Mutations in a nanobody designed against a Planktothrix DUF2605 protein

The target was a DUF2605 domain-containing protein from unclassified Planktothrix.

Target sequence: MDSNWFQRSRHLLETEEISFLTQPQQFDLLNRITQAQQKVIATKTLFHATGGQVGIEMTVLIPWHKLLTECWQVSTRFRTEQANQVKN

Starting nanobody, numbered sequentially along the chain: QVQLQESGGGLVAAGGSLRLSCAASGNTSSIIIIGWYRQAPGKERELVASIYHDGYLWYADSVKGRFTISRDNAKNTVYLAMASLKPEDTAVYYCAAGVDDDDDDDDDDYGFNDYWGQGTQVTVSS

This is the structural model for those sequences.
């Protein structure tokens, strides 16, 4: 599962002000990423503990994919806005 | 490194259909998510639809039920089937891929490393 993508998204949100997000929106996204990482770890632990008998249900996966898509949109727009900034 | 090439844009009457294609080449095994953005004049670029490497599909609310994204892994090609087109769908459509590519040295990268096509124009006439 894509733990590096959550980690990179957390890094962006922890180090930069995202101009197109309000501070509450940015904090909310960061919290949801942190919680999602914890759930990924717990799900992997359960999968290993059951010898692979427990499949990952779509209801567990859908919030992760939606969150990763949000992260992709934020990072993409952030990079686009940096590229468009006029050198002062 | 990934290269993306769009095709299939054009002029179509309202209510019509188009299918866009995005052919990927290069290090395509590193693609984690690939999808379609669009940008109308004077508007911000917005994600329209995407497909995750494990097959999960995402659609913007404005296109749900009208657009379908799909993938042909043998051809390394992603498609966007657009139906029931409206004048407000008029935009340049960009294929974009998010990759996890370690060739980009290090700590400066935030989120995904993004690759973009050059865009294909879709114009929906009323």
């Amino acid at each position: 599962m894509d733990s590096n993508w959550f980690q990179r998204s957390r890094h962006l949100l922890e180090t930069e002000e995202i101009s197109f997000l309000t501070q509450p929106q940015q904090f909310d996204l960061l919290n949801r990423i942190t919680q999602a990482q914890q759930k990924v770890i717990a799900t992997k632990t359960l999968f290993h503990a059951t010898g692979g008998q427990v499949g990952i249900e779509m209801t567990v996966l859908i919030p992760w994919h939606k969150l990763l898509t949000e992260c992709w949109q934020v990072s993409t727009r952030f990079r686009t806005e940096q590229a468009n900034q006029v050198k002062n | 490194q990934v290269q993306l090439q769009e095709s299939g844009g054009g002029l179509v009457a309202a209510g019509g259909s188009l299918r866009l294609s995005c052919a990927a080449s290069g290090n395509t095994s590193s693609i984690i998510i690939i999808g379609w953005y669009r940008q109308a004049p004077g508007k911000e670029r917005e994600l329209v639809a995407s497909i995750y490497h494990d097959g999960y599909l995402w659609y913007a609310d404005s296109v749900k039920g009208r657009f379908t994204i799909s993938r042909d892994n043998a051809k390394n090609t992603v498609y966007l089937a657009m139906a029931s087109l409206k004048p407000e769908d008029t935009a340049v459509y960009y294929c974009a891929a998010g990759v996890d590519d370690d060739d980009d040295d290090d700590d400066d990268d935030y989120g995904f490393n993004d690759y973009w096509g050059q865009g294909t124009q879709v114009t929906v006439s009323s």

All structures and binding effects described here were computed, not measured.

Step 1 made the binder mutations G35->S/S50->V. G35 in CDR1 had grazed target W72, and S50 in CDR2 had grazed target T69 and W72. When the pair was introduced, the predicted complex was far weaker, and the starting design remained the baseline. The variant could not be placed reliably. Crowding near W72 was a possible cause, but no contacts were available to confirm it.

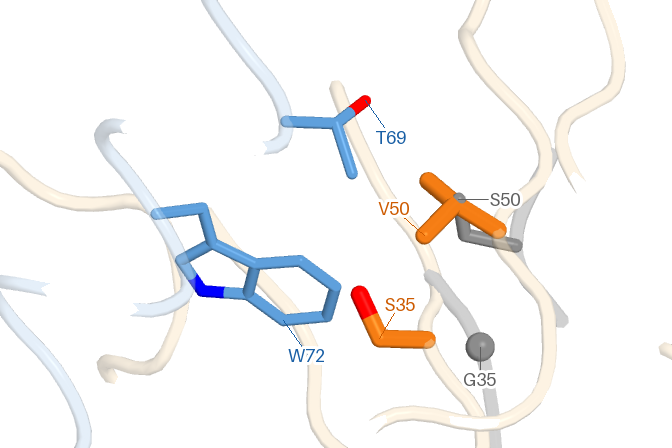
G35->S/S50->V laid onto the earlier pose near target T69 and W72, with old side chains gray, new ones orange and target residues blue. In every panel, a dashed line is a polar contact in that particular model; a bond that most other predictions lack is treated as absent in the text.

Step 2 tested I33->H/H53->R/F112->Y. Binder I33 (CDR1) and F112 (CDR3) had both rested against target W5 and W72, while H53 (CDR2) had no lasting contact. Under these mutations, predicted affinity fell sharply, and they were dropped. No dependable binding mode emerged. Polar groups may have suited the tryptophan surface poorly, although no mutation was isolated.

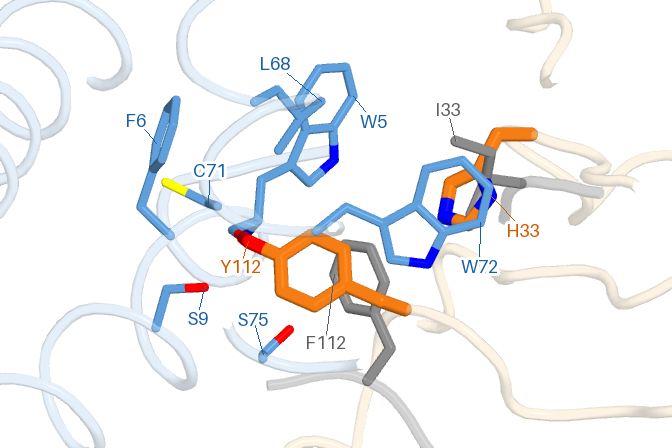
I33->H/F112->Y with target W5, L68, C71 and W72.

Step 3 introduced Y56->L/D100->E. Binder Y56 (CDR2) had lain against target I62 and H65, and D100 (CDR3) had contacted target W5 and formed a salt bridge with R8. The variant's modelled binding was judged about equivalent, so the baseline stood. L56 preserved the tyrosine's contacts, suggesting that a ring was unnecessary there. E100 only brushed target N4, with no evident net cost.

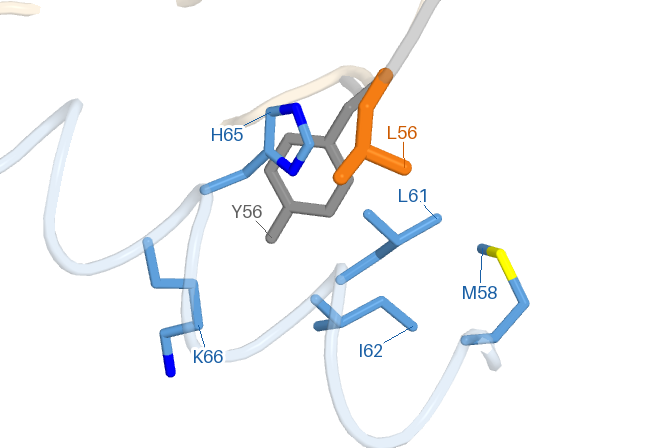
Y56->L with target L61, I62 and H65.

Step 4 made A96->L/F112->M in CDR3. Both original side chains had met target W72, and F112 also touched W5. Together the mutations left predicted binding essentially unchanged and were not kept. L96 still contacted W72, whereas M112 retained W5 but lost W72, as did binder Y37. The larger leucine may have compensated for the missing ring.

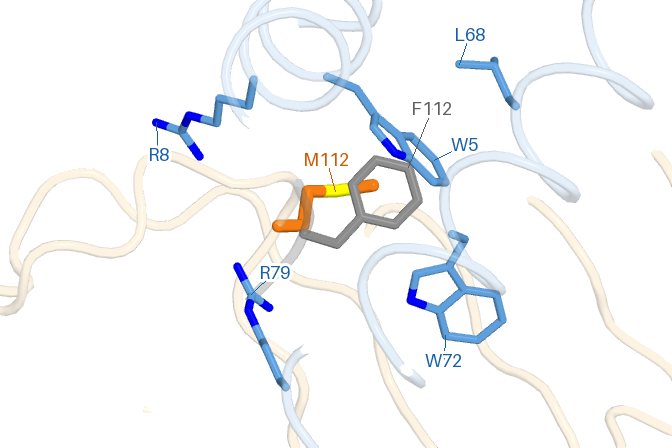
F112->M with target W5, W72 and R79.

Step 5 tested D114->T in CDR3, where the aspartate had hydrogen-bonded to target W72 and T76 and paired with R79. With threonine in place, the predicted complex was tighter, and this variant became the baseline. T114 kept the hydrogen bonds and added packing against T76, while binder F112 gained a backbone hydrogen bond with target S75. A side chain offering both a hydroxyl and a methyl group apparently outweighed the lost salt bridge.

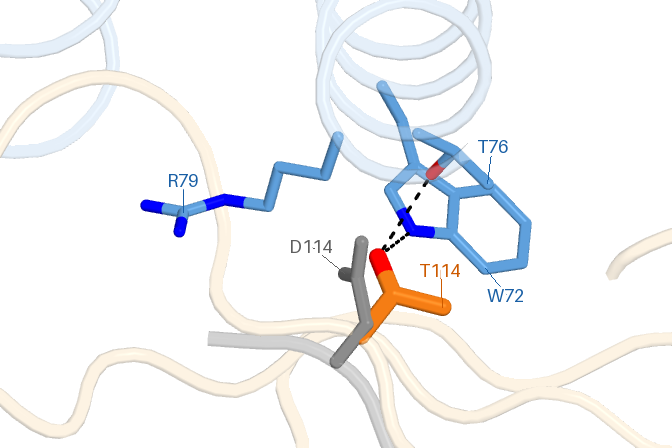
D114->T with target W72, T76 and R79.

Step 6 introduced D109->E, lengthening a CDR3 residue that had formed a salt bridge with target R8. Computed affinity held steady under this mutation, and the baseline was retained. E109 lost the bridge and only skimmed target H11, so that ion pair probably contributed little.

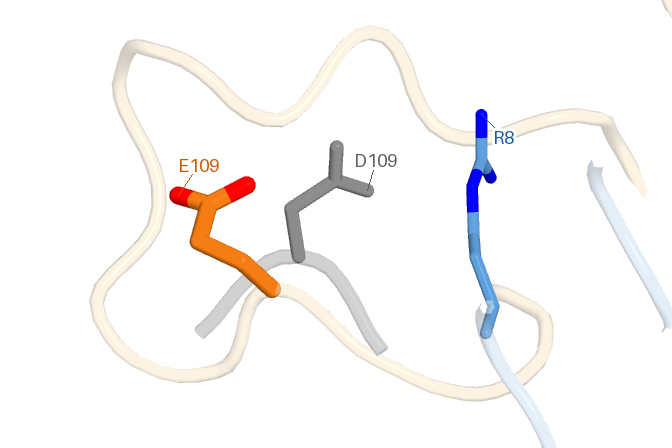
D109->E with target R8.

Step 7 made I32->G/G98->A. Binder I32 (CDR1) had leaned on target W5, and G98 (CDR3) had scarcely reached target W72. Compared with the baseline, the variant was predicted to bind better, and it was carried forward. G32 largely withdrew from W5, while A98 nestled against both tryptophans. Binder Y37 gained a hydrogen bond to target T76 as T114 lost its own, and D100 lost its bridge to target R8. The alanine methyl plausibly filled a gap, although either mutation could have produced the gain.

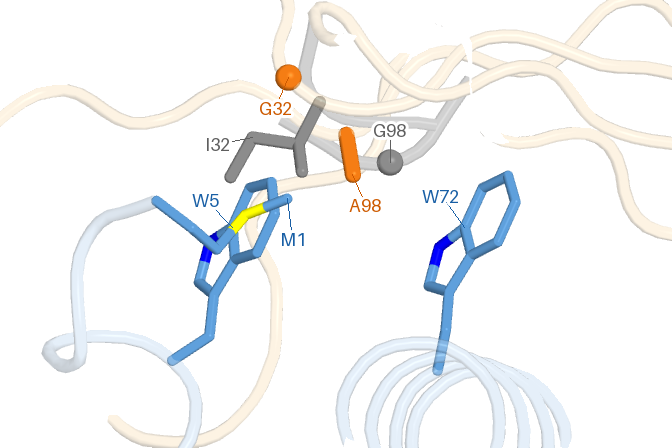
I32->G/G98->A with target M1, W5 and W72.

Step 8 tested D54->E/Y56->T/D109->E. In CDR2, D54 had hydrogen-bonded to target H65 and Y56 had rested against it, while binder D109 by now only grazed target R8 and H11. The combination was predicted to help binding and became the baseline. E54 lay along target L61 and H65, and T56 both contacted H65 and took over the hydrogen bond. E109 stayed peripheral and had been neutral alone, which pointed to the CDR2 pair as the likely source of the gain.

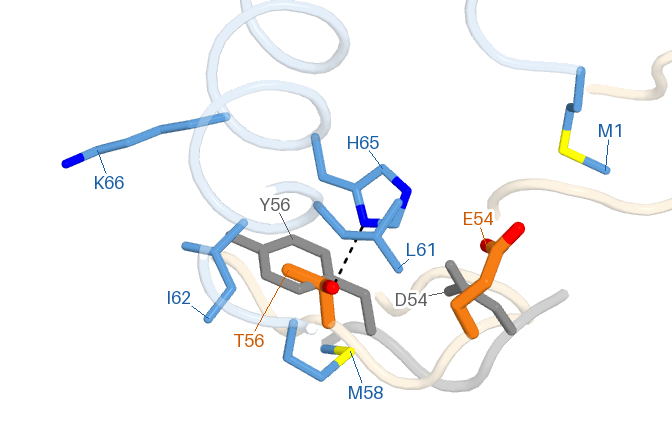
D54->E/Y56->T with target L61, I62 and H65.

Step 9 introduced G32->V/E54->N/D100->R. Target M1 and W5 had been touched lightly by binder G32 and more fully by D100, and E54 had contacted target L61 and H65. Once these mutations were made, the modelled complex was much weaker, and they were discarded. V32 reached W5, but binder I33 and A98 lost their packing on it. N54 made no persistent contact, and R100 only brushed target D2 and W5. Disturbed packing around W5, loss of the E54 contacts, or both could have been responsible.

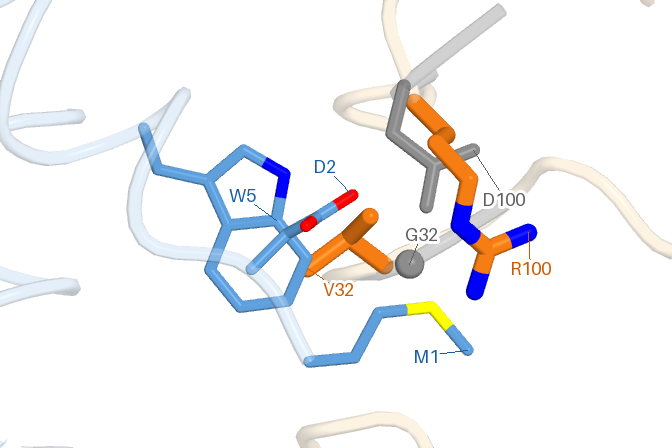
G32->V/D100->R with target M1, D2 and W5.

Step 10 made Y52->F/Y110->R. Binder Y52 (CDR2) had packed against target H65 and L68, with hydrogen bonds to T69 and the H65 backbone. Y110 (CDR3) had covered target H11, L12, T15, E16 and F78 and hydrogen-bonded to E16. Under this pair, predicted affinity went up, and the baseline was updated. F52 kept the ring packing without the hydrogen bonds. R110 formed a salt bridge with E16 and a hydrogen bond with T15, though it lay near the positive target R79. Binder D107 and N113 also engaged target R8. Charge pairing with E16 was a plausible benefit, but the mutations were not separated.

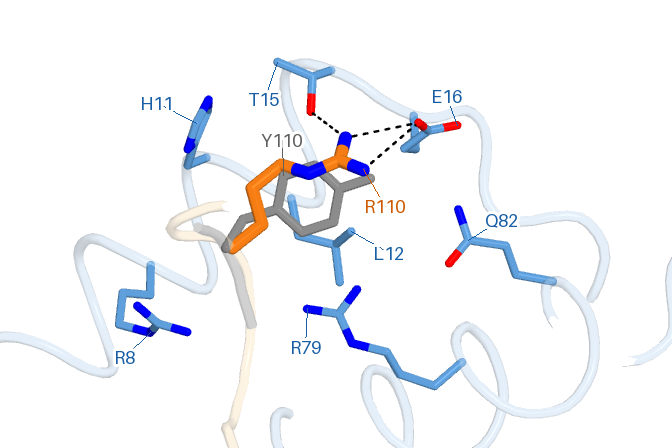
Y110->R with target H11, L12, T15, E16 and R79.

Step 11 tested T56->V/A98->G. Binder T56 had hydrogen-bonded to target H65, and A98 had sat against target W5 and W72. Set against the baseline, the variant's computed binding was judged far worse, and it was rejected. V56 touched H65 but lacked a hydroxyl to bond with it, although binder E54 picked up such a bond. G98 scarcely reached the tryptophans, and binder I33 lost W5. This agreed with a packing role for the alanine methyl without isolating it.

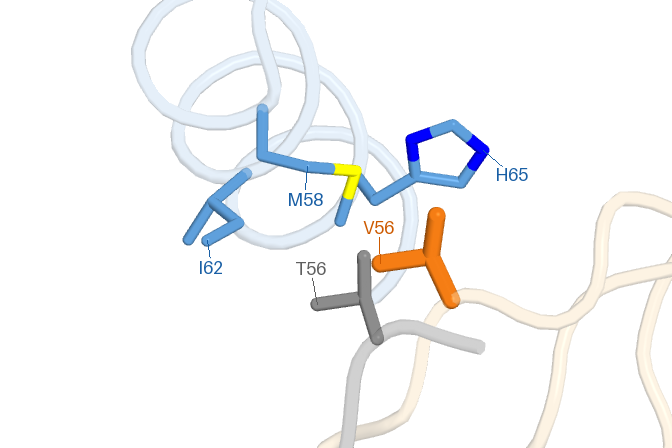
T56->V with target M58, I62 and H65.

Step 12 introduced G32->K/E54->L. Binder G32 had made only glancing contact with target W5, while E54 had spanned target L61 and H65. This pair was expected to hurt binding severely and was not adopted. K32 lay against W5, L54 kept L61 but lost H65, and binder W58 and D107 lost contacts with target Q73 and R8, respectively. As in step 9, enlarging residue 32 coincided with replacing E54, so either could have been the liability.

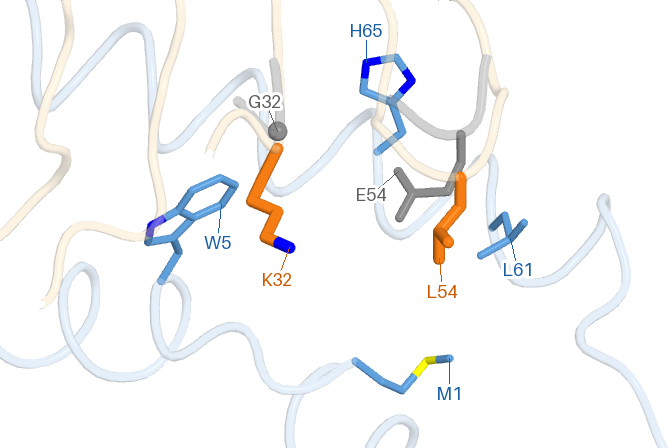
G32->K/E54->L with target W5, L61 and H65.

Step 13 made F112->L, replacing a CDR3 ring that had rested on target W5, C71 and W72. When leucine was introduced, the predicted complex was weaker, so phenylalanine stayed. L112 touched the same residues, and contacts at that position therefore did not explain the loss. Leucine may have filled the space less completely, and binder N113 also lost its hydrogen bond to target R8.

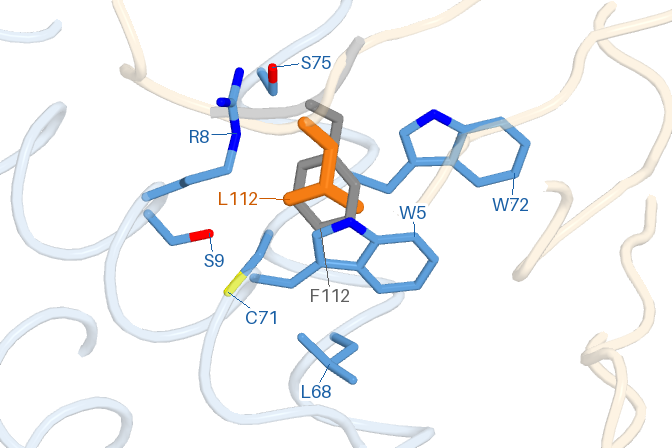
F112->L with target W5, C71, W72 and S75.

Step 14 tested V99->G/F112->W in CDR3. V99 had skimmed target W5, and F112 had occupied its site against target W5, C71 and W72. Modelled affinity went down under these mutations, leaving the baseline in place. G99 remained marginal, whereas W112 additionally packed against target L68 and S75 and hydrogen-bonded to S9. However, binder R110 and N113 lost hydrogen bonds to target T15 and R8, respectively. The larger ring may have displaced the loop, or glycine may have loosened it.

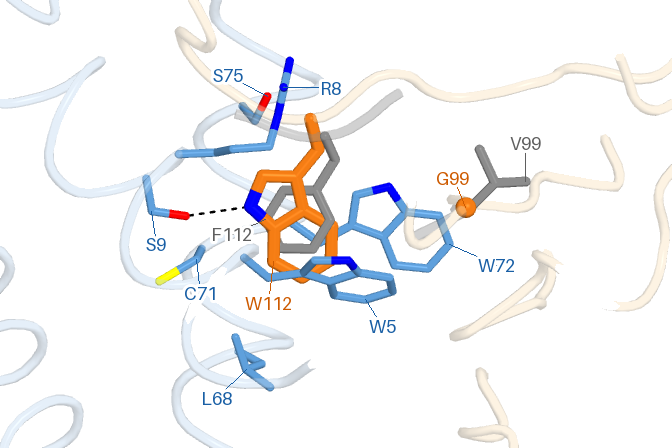
V99->G/F112->W with target W5, S9, L68 and W72.

Step 15 introduced F52->V/E54->L in CDR2. Both original residues had contacted target H65, with F52 also on L68 and E54 on L61. The variant's predicted binding was rated far below that of the baseline, and it was set aside. V52 retained only H65, and L54 shifted to target M1. Reduced coverage of the helix from L61 to L68 was a likely cause, even though binder I33 and T56 took up some of the vacated contacts.

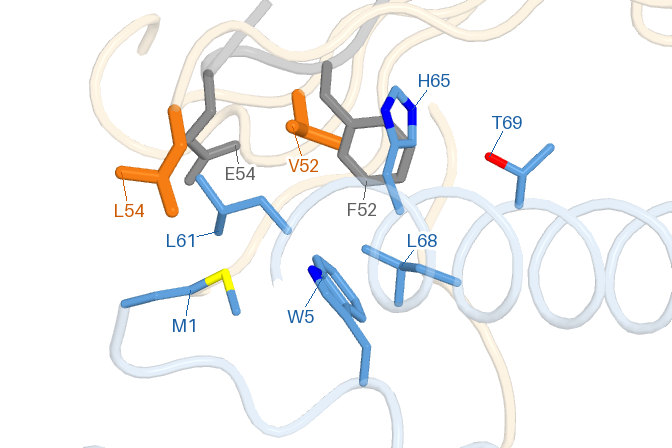
F52->V/E54->L with target M1, L61, H65 and L68.

Step 16 made G35->S/G111->T. Binder G35 had lightly touched target W72, and G111 (CDR3) had formed backbone hydrogen bonds with target R8. These mutations were predicted to harm binding greatly and were dropped. No trustworthy placement was obtained, so contacts offered no explanation. Both variants containing S35 had fared this way, suggesting little room at that position, but threonine could also have distorted the backbone at 111.

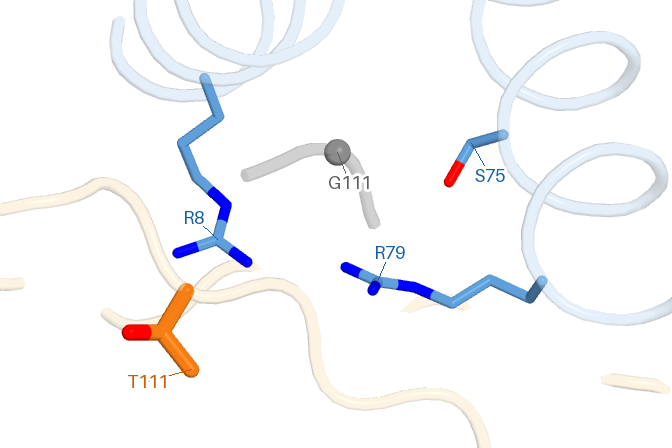
G111->T laid onto the earlier pose near target R8, S75 and R79.

Step 17 tested D100->S in CDR3. The aspartate had rested on target W5, close to the similarly charged target D2. With serine introduced, the modelled complex was about as tight as before, and the baseline was kept. S100 only grazed target M1, N4 and W5, and binder N113 lost its bond to target R8. Relief of repulsion may have offset these losses, or the position may simply have mattered little.

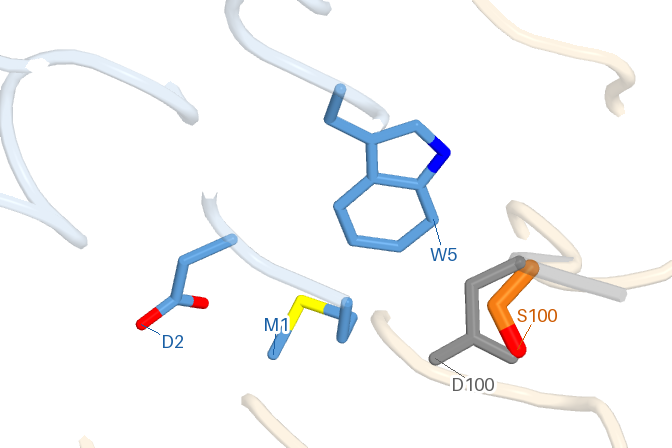
D100->S with target M1, D2 and W5.

The best design overall was the baseline established in step 10, which carried I32->G/Y52->F/D54->E/Y56->T/G98->A/D109->E/Y110->R/D114->T. It was predicted to bind far better than the starting nanobody, and its interface was modelled with confidence.

Final sequence: QVQLQESGGGLVAAGGSLRLSCAASGNTSSIGIIGWYRQAPGKERELVASIFHEGTLWYADSVKGRFTISRDNAKNTVYLAMASLKPEDTAVYYCAAAVDDDDDDDDDERGFNTYWGQGTQVTVSS

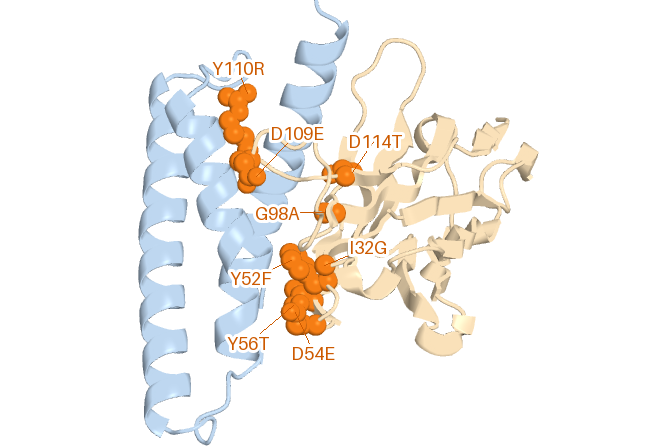
The final complex, with the target pale blue, the binder pale orange and side chains that differ from the start shown as orange spheres.

Taken together, the predictions favored a closely fitted nonpolar surface over target W5 and W72, supplied by binder I33, A96, A98 and F112. At 112, phenylalanine was preferred to leucine, and neither methionine nor tryptophan brought a gain in the combinations tried. At 114, threonine, which could both pack and hydrogen-bond, was preferred to aspartate. Binder Y37, L47, W58 and W116 extended the interface along target T69 to T76 but were never varied.

Around this core, with support mostly from combined mutations, the predictions favored an aromatic ring at binder position 52, glutamate at 54 and a small hydroxyl-bearing side chain at 56, together covering target L61, H65 and L68. They also favored arginine at 110 opposite target T15 and E16, while binder positions 100 and 109 tolerated modest changes. The changes to avoid, each seen only alongside others in large predicted losses, were replacing the binder glycines at 32, 35 or 111, placing polar groups at 33 and 112, removing the methyl at 98 or the threonine hydroxyl at 56, shrinking 52 to valine, and exchanging E54 for leucine or asparagine.